# A nanobody against ribosomal protein uL18

The site on uL18, a large ribosomal subunit protein from Lactobacillus delbrueckii subsp. bulgaricus, mixes positively charged side chains with aromatic and aliphatic ones. A binder has to cover the nonpolar surface without burying nearby charges that it cannot pair.

Target sequence: MISKPDKNKLRLKRHRRVRGKISGTAERPRLSVFRSNTNIYAQLIDDVAGVTLASASTLDKSVSKDATKVEQAQAVGKAIAEAGKAKGITEVVFDRGGYIYHGRVKALADAARENGLEF

Starting nanobody (VHH): EVQLVESGGGLVQPGGSLRLSCAASGRTDDNIFMAWFRQAPGQEREFVAGIDVGDGEELYADSVRGRFTNSRDNSKNTLYLQMNSLRAEDTAVYYCAAQRLDILGDPSDPRAMNYWGQGTLVTVSS

Modelled complex:
């Protein structure tokens, strides 16, 4: 009998554990990341109010589908930073969503920092 | 406090195979990335392969992709590296390393590692 845990279920379990230690506010929202095989998503979340303050993803028309996955993640990082800054947000708490801090997740985070978010 | 002990190094001919083992002790949760790095004489340590202990997500250096495979013995916190189709350029001291995943650091960067093993020598020579 072979039993292999679903990678997405294990990631979500670990993400819930990590999120228990990370909480966003209106003044210092949580920068949350979700990654699928083809897309990456970012949100700025006020966990106290239970609302999303801003979002960006590779589904946005401004993100080129011809760019590499890393370049697309960079574009999302820039977009979420610009959206946050438009609402007066500069400080965030980064929530890597249970993903390894590498590749597209790191690229998104680096671009967000380069475009003015502090974390 | 995590302690890492490597084993399984040795002399092998080109095209051959070896399996390295890294036994971890002192680990208290699954919030750990376990990795293999290697260092050839006169070179910097370079990332080889690794795995997120919690969800099984893997990373491989391009130079080893398709030839090296991570695996684990979940019950005993042992990471294995199956090395196939070995080449002379794979000759190096192989180190087991681990990173706590509650900090932000790229696990392919040796400076992001919190714990290191002693190393085990792999020599690929005809």
């Amino acid at each position: 009998m072979i039993s292999k845990p679903d990678k997405n279920k294990l990631r979500l379990k670990r993400h819930r554990r990590v999120r228990g230690k990370i909480s966003g506010t209106a003044e210092r929202p949580r920068l949350s990341v979700f990654r699928s095989n083809t897309n990456i998503y970012a949100q700025l979340i006020d966990d106290v109010a239970g609302v999303t303050l801003a979002s960006a993803s590779t589904l946005d028309k401004s993100v080129s589908k011809d760019a590499t996955k890393v370049e697309q993640a960079q574009a999302v990082g820039k977009a979420i930073a610009e959206a946050g800054k438009a609402k007066g947000i500069t400080e965030v708490v980064f929530d890597r969503g249970g993903y390894i801090y590498h590749g597209r997740v790191k690229a998104l985070a680096d671009a967000a920092r380069e475009n003015g978010l502090e974390f | 406090e995590v302690q890492l002990v490597e084993s399984g190094g040795g002399l092998v001919q080109p095209g051959g195979s070896l399996r390295l083992s890294c036994a971890a002790s002192g680990r208290t949760d699954d919030n750990i990335f376990m990795a293999w790095f290697r260092q050839a004489p006169g070179q910097e340590r370079e990332f080889v392969a690794g795995i997120d202990v919690g969800d099984g997500e893997e990373l491989y250096a391009d130079s080893v992709r398709g030839r090296f495979t991570n695996s684990r013995d979940n019950s005993k916190n042992t990471l294995y590296l199956q090395m196939n189709s070995l080449r002379a350029e794979d000759t190096a001291v192989y180190y087991c390393a681990a990173q706590r995943l509650d900090i932000l650091g790229d696990p392919s960067d040796p400076r992001a590692m919190n714990y290191w093993g002693q190393g085990t020598l792999v020599t690929v020579s005809s």

Residues are numbered sequentially along each chain, with no antibody numbering scheme. Every structure and every effect on binding described here is computed, not measured.

In the starting model, the binder's F33 (CDR1), E57 (CDR2) and P107 (CDR3) surround the target's loop residue I100. CDR2 supplies salt bridges to the target's R14 and R35, while CDR3 lies against its F94, Y101, H102 and K106. Each round mutates the template, the best design so far, and is compared with it.

## The charged and aromatic contacts of CDR2 and CDR3

Round 1 combines D52G in CDR2 with D102Q and G105W in CDR3, and predicted binding is reduced. In the template, D52 forms a salt bridge with the target's R14 and rests on its I100, while D102 and G105 only graze the target's R96 and Y101. The variant has no reliable pose. Losing the salt bridge is a plausible cause, though the added bulk of tryptophan may also matter.

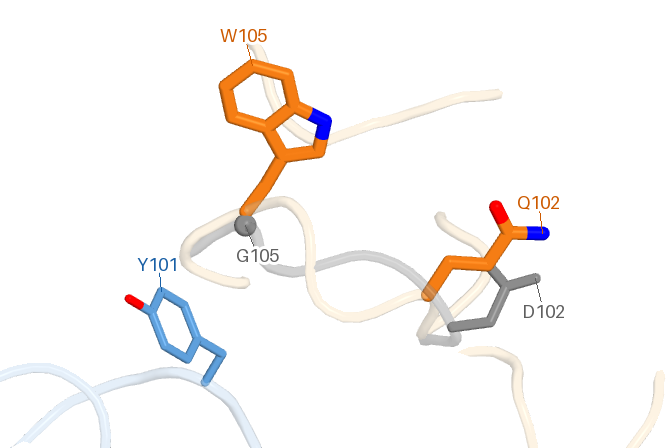
G105W and D102Q near target Y101, with the variant laid onto the earlier pose; old side chains are gray, new ones orange and target residues blue. In every panel, a dashed line is a polar contact in that particular model; some don't hold up in repeat predictions, and the text doesn't count them.

Round 2 makes L104T, D106S and S108D in CDR3, giving a poorer predicted binder. L104 ordinarily lies against the target's F94 and Y101, and D106 hydrogen-bonds to its H102 and touches its K106. S108 just reaches that same histidine. The model cannot place the variant with confidence, perhaps because threonine offers less nonpolar surface and serine lacks the charge of aspartate.

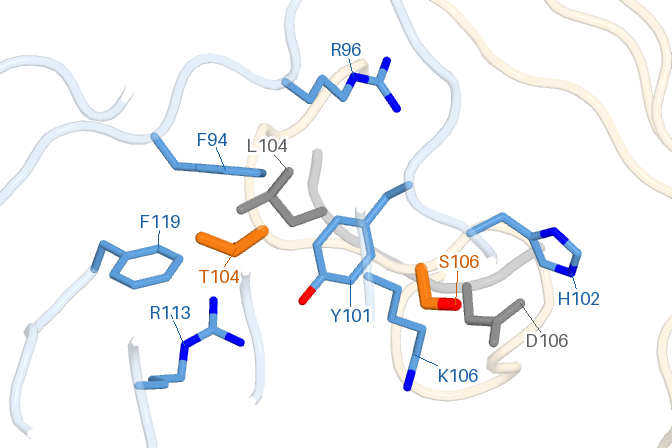
L104T and D106S with target F94, Y101, H102 and K106.

With D55Y in CDR2 and S108Y in CDR3, round 3 also has reduced predicted binding. Tyrosine replaces an aspartate that touches the target's L10 and pairs with its R14, as well as a serine at the edge of the interface. No dependable pose emerges, and either large ring could be hard to accommodate. The starting design remains the template.

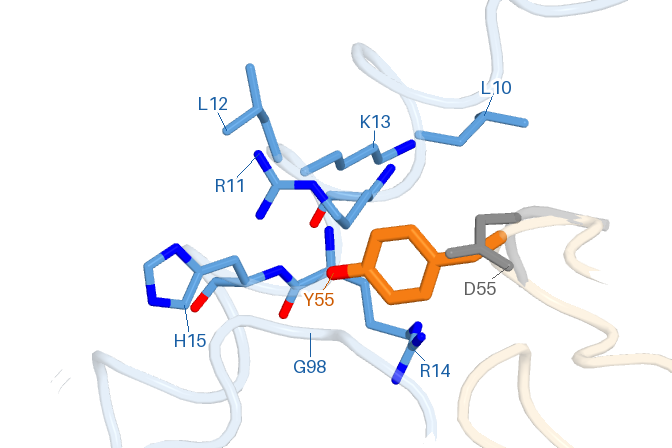
D55Y near target L10, R14 and H15, with the variant laid onto the earlier pose.

Round 4 pairs D55H with Q99L in CDR3. Predicted binding is improved, and this becomes the template. Position 55 gives up its contacts with the target's L10 and R14, and the histidine settles against the target's G98. The pose shifts: the binder's D52 switches its salt bridge from R14 to the target's R96, and its D106 stops packing against the target's H102. Position 99 has no steady contact before or after, so histidine is the likelier contributor, though this round does not separate the two.

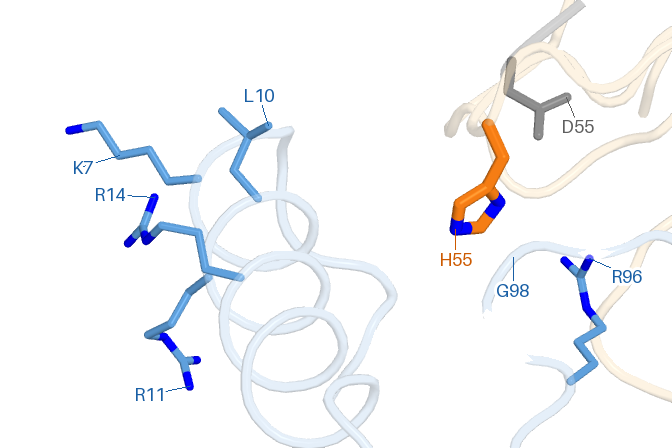
D55H with target L10, R14, R96 and G98.

## CDR3 on the aromatic patch

Round 5 introduces D29E in CDR1 with L104V and P107Y in CDR3, and predicted binding is greatly reduced. The template's L104 now reaches the target's F94, Y101 and F119, P107 sits on its I100, and D29 makes no lasting contact. The variant's position is uncertain. Valine may be too short for the aromatic patch, and replacing proline may loosen the loop.

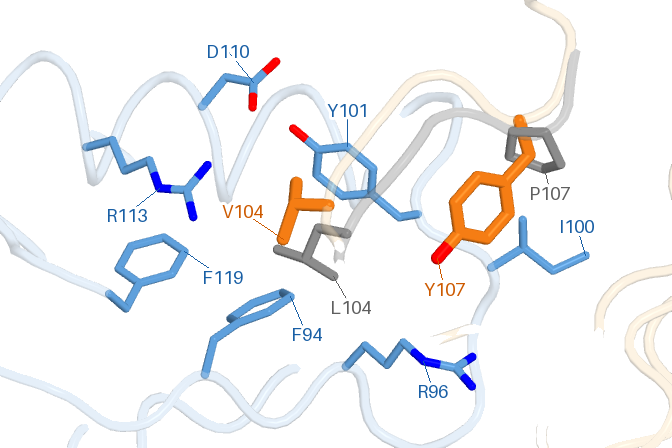
L104V and P107Y near target F94, I100, Y101 and F119, with the variant laid onto the earlier pose.

D30N in CDR1, together with L104W and G105L, makes round 6 a better predicted binder and the new template. Tryptophan keeps the three aromatic partners of leucine and extends to the target's R96 and R113. The binder's D106 again packs against the target's H102. Position 30 stays without steady contact, and position 105 still only brushes the target's Y101. The broader footprint is the most visible change, but with three mutations it cannot be given the credit.

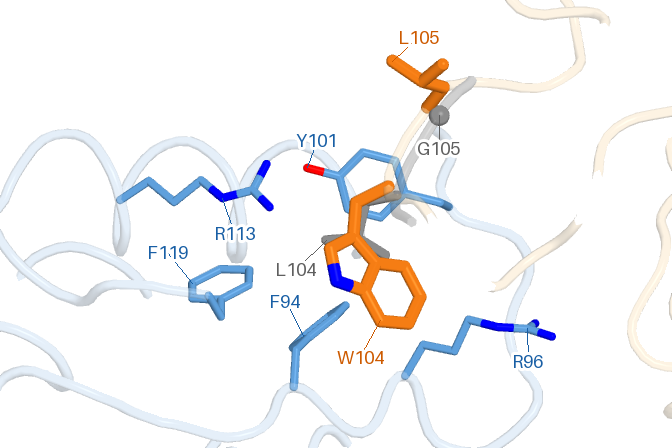
L104W and G105L with target F94, R96, Y101, R113 and F119, with the old binder laid onto the new pose.

In round 7, G54M in CDR2 and W104V sharply reduce predicted binding. Valine probably cannot cover the surface that tryptophan spans. G54 lies just within reach of the target's R14, where methionine could add unwanted bulk or restrict the backbone. The model finds no convincing pose to distinguish these explanations.

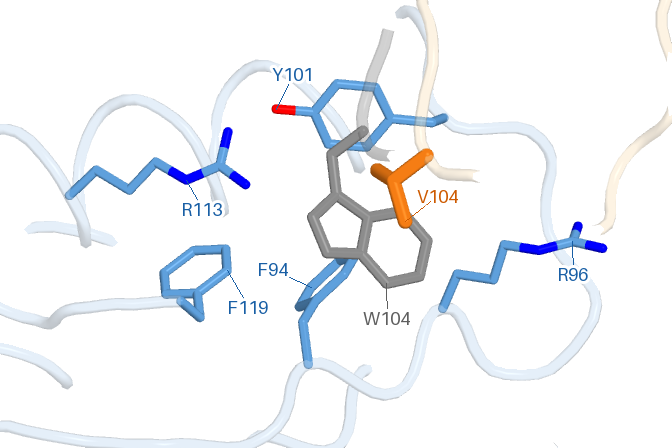
W104V with target F94, R96, Y101, R113 and F119.

Round 8, carrying L105F and S108N, is a much poorer predicted binder with no reliable placement. The original residues make only glancing contact with the target's Y101 and H102, respectively, so lost contacts do not explain the result. An effect on the shape of CDR3 is possible.

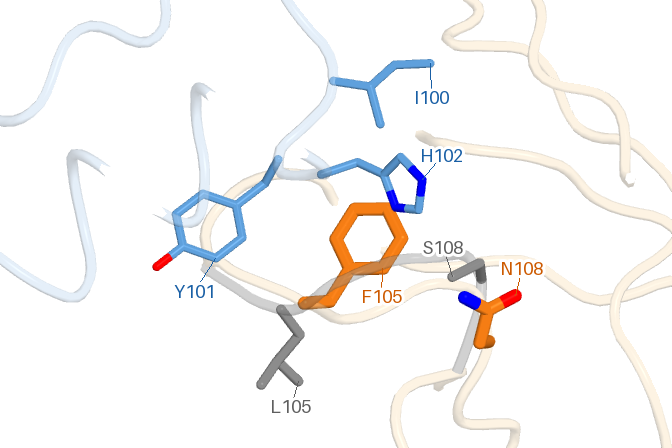
L105F and S108N near target I100, Y101 and H102, with the variant laid onto the earlier pose.

## The helix contact and the aromatic patch

Round 9 makes the single reversion H55D, and predicted binding is greatly reduced. In the current template, H55 makes a backbone hydrogen bond with the target's R14, hydrogen-bonds to its H15, and packs against its H15, V18 and G98. The aspartate variant has no trustworthy pose. Aspartate forms a salt bridge in the starting arrangement, but the shifted one appears to need a ring that can both pack and hydrogen-bond.

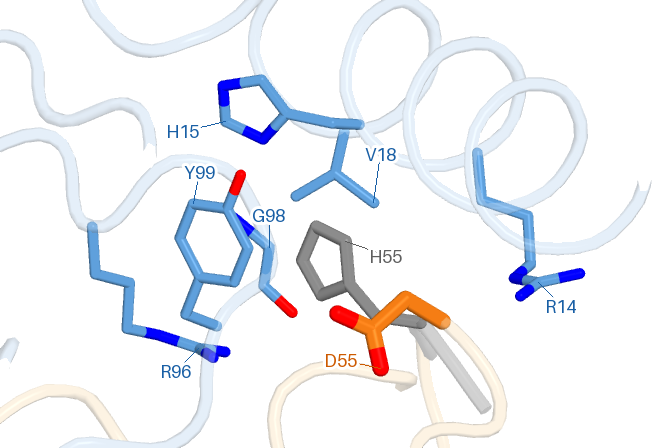
H55D near target R14, H15, V18 and G98, with the variant laid onto the earlier pose.

Round 10 is another single reversion, W104L. Predicted binding is improved, and leucine is carried forward. It retains the target's F94, Y101 and F119 while releasing R96 and R113. Elsewhere, the binder's D106 gains a salt bridge with the target's K106, and its E57 loses a hydrogen bond to the backbone of the target's I100. Leucine may let the loop seat better. The gain in round 6 therefore seems to come from D30N, G105L or both, despite the wider reach of tryptophan.

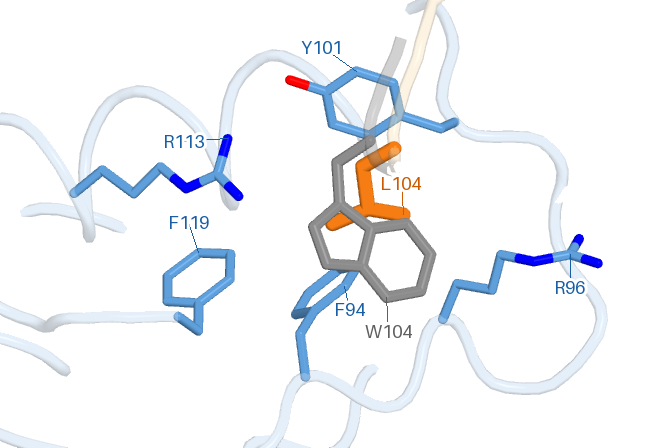
W104L with target F94, R96, Y101, R113 and F119.

## Around the target's I100 and K106

Round 11 tests E58I in CDR2 with P107I and yields a far poorer predicted binder. E58 hardly reaches the target's I100, whereas P107 rests directly on it. The variant cannot be positioned confidently. Isoleucine is nonpolar like proline but does not constrain the backbone in the same way, which may matter here, although E58I could share the blame.

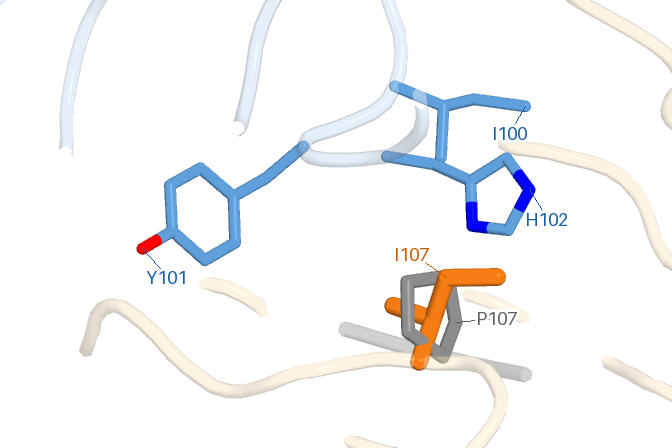
P107I near target I100, Y101 and H102, with the variant laid onto the earlier pose.

L105R and D109E, both in CDR3, improve predicted binding in round 12 and enter the template. Arginine only skims the target's Y101, as leucine does. D109 has no steady partner, but the longer E109 forms a salt bridge with the target's K106, joining the binder's D106 on that helix residue. The extra reach is a reasonable explanation, though neither mutation is tested alone.

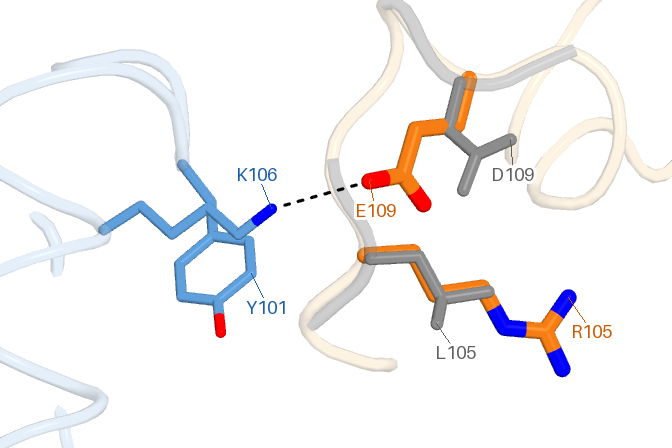
L105R and D109E with target Y101 and K106.

Round 13 combines L104I and S108L, and predicted binding is strongly reduced. Isoleucine touches the same three aromatics, and L108 now packs against the target's H102. However, the binder's D106 loses its hydrogen bond and packing with that histidine, and E109 loses its salt bridge. New contacts from the binder's D52 and E57 to the target's I100, and from L101 to the target's R96, do not compensate. L108 may crowd out the polar contacts, or the branching of isoleucine may reposition the loop.

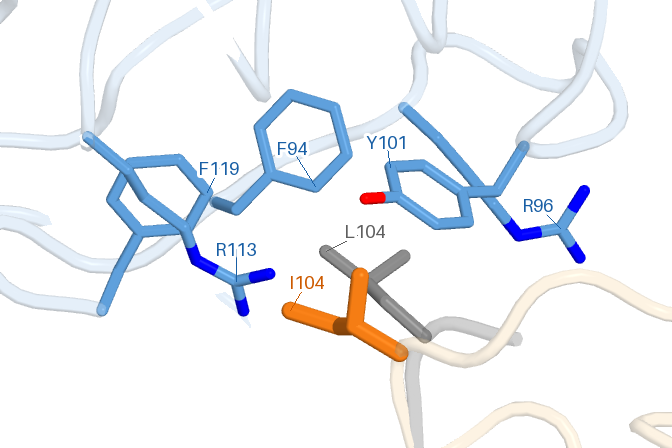
L104I with target F94, Y101 and F119.

## Charge and packing along the target loop

In round 14, D52N and E57K in CDR2 produce a much poorer predicted binder, with no settled pose. Asparagine removes the charge that pairs with the target's R96. Lysine replaces a glutamate lying on the target's I100 and brings positive charge to an arginine-rich surface. Both changes plausibly weaken the electrostatic match.

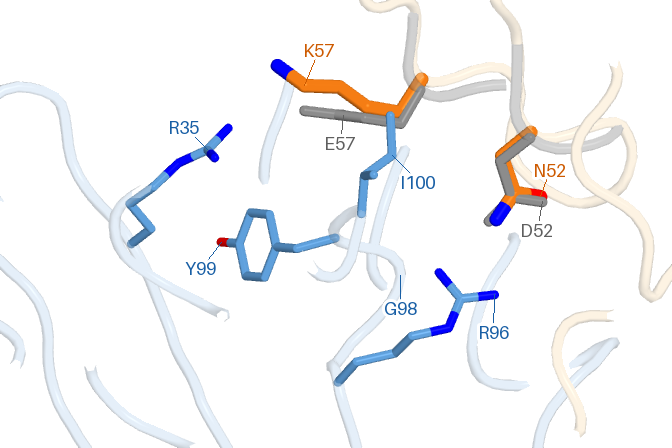
E57K and D52N near target R35, R96 and I100, with the variant laid onto the earlier pose.

Round 15 makes D106L alone, which greatly reduces predicted binding. Leucine still touches the target's K106 but loses the salt bridge and all contact with its H102. The binder's E109 also loses its salt bridge, and H55 parts from the target's H15. The binder's N31 and L101 gain contacts with the target's R96, and E57 with the I100 backbone, without making up the loss. The carboxylate appears to help position the binder well beyond its own neighbors.

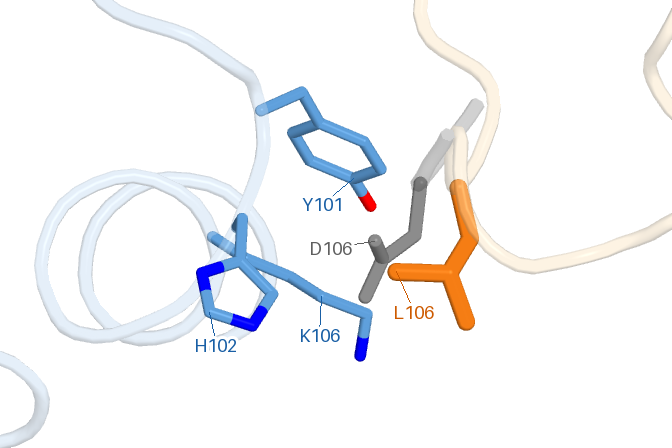
D106L with target Y101, H102 and K106.

For L59V in CDR2, round 16, predicted binding is again much reduced. Leucine spans the target's I100 and H102, while the shorter valine reaches only I100. The binder's E57 picks up a contact with the target's Y99, but reaching both loop residues from position 59 seems to matter more.

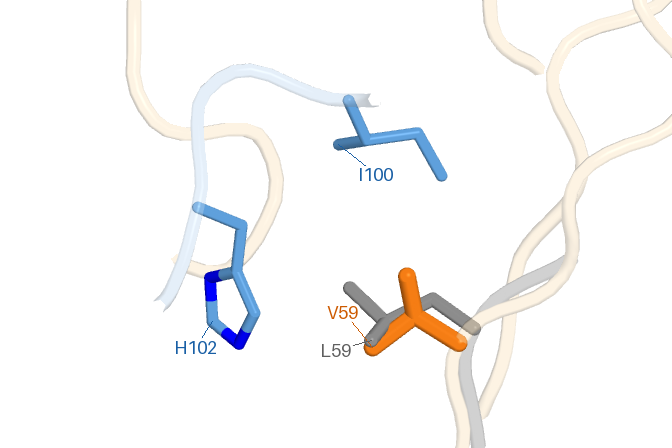
L59V with target I100 and H102.

Round 17 changes three consecutive CDR2 residues, E57P, E58Q and L59F, and is a far poorer predicted binder. The pose shifts, and the binder's L101 gains packing against the target's R96. P57 leaves the target's I100 and only grazes its R14 and G98, while Q58 has no stable contact. F59 keeps I100 but loses the target's H102, as valine does. Greater size evidently does not guarantee that contact, although proline may also distort the backbone.

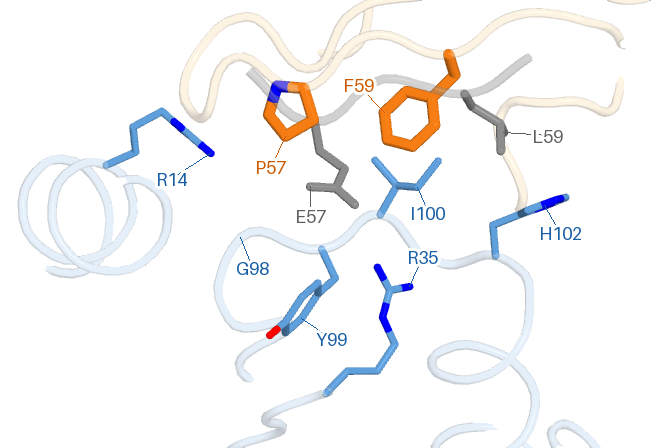
L59F and E57P with target R14, G98, I100 and H102.

## The interface as a whole

The best design comes from round 12. It carries D30N, D55H, Q99L, G105R and D109E, has a confidently modelled interface, and is a far better predicted binder than the start.

Final sequence: EVQLVESGGGLVQPGGSLRLSCAASGRTDNNIFMAWFRQAPGQEREFVAGIDVGHGEELYADSVRGRFTNSRDNSKNTLYLQMNSLRAEDTAVYYCAALRLDILRDPSEPRAMNYWGQGTLVTVSS

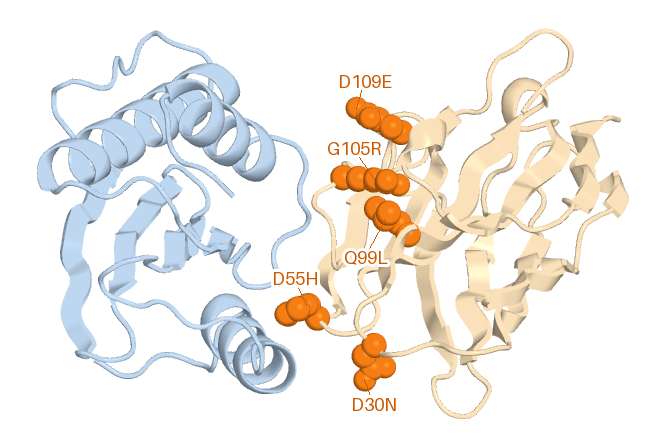
The final complex, with the target pale blue, the binder pale orange and side chains that differ from the start as orange spheres.

The predictions favor a binder that encloses the target's I100 with F33, E57, L59 and P107, with leucine at 59 also reaching the target's H102. They favor histidine at binder position 55, against the target's H15, V18 and G98, and leucine at 104, on its F94, Y101 and F119. Acidic side chains belong where they can reach a partner: the binder's D52 at the target's R96, D106 at its H102 and K106, and E109 at its K106.

Single mutations argue against valine at 59, leucine at 106 and, in the shifted pose, aspartate at 55 or tryptophan in place of leucine at 104. Combined mutations give weaker grounds to avoid beta-branched residues at 104, replacing P107, enlarging S108 or removing negative charge at 52 and 57. Throughout, predicted binding gains little from extra packing that comes at the expense of the polar contacts with the target's H102 and K106.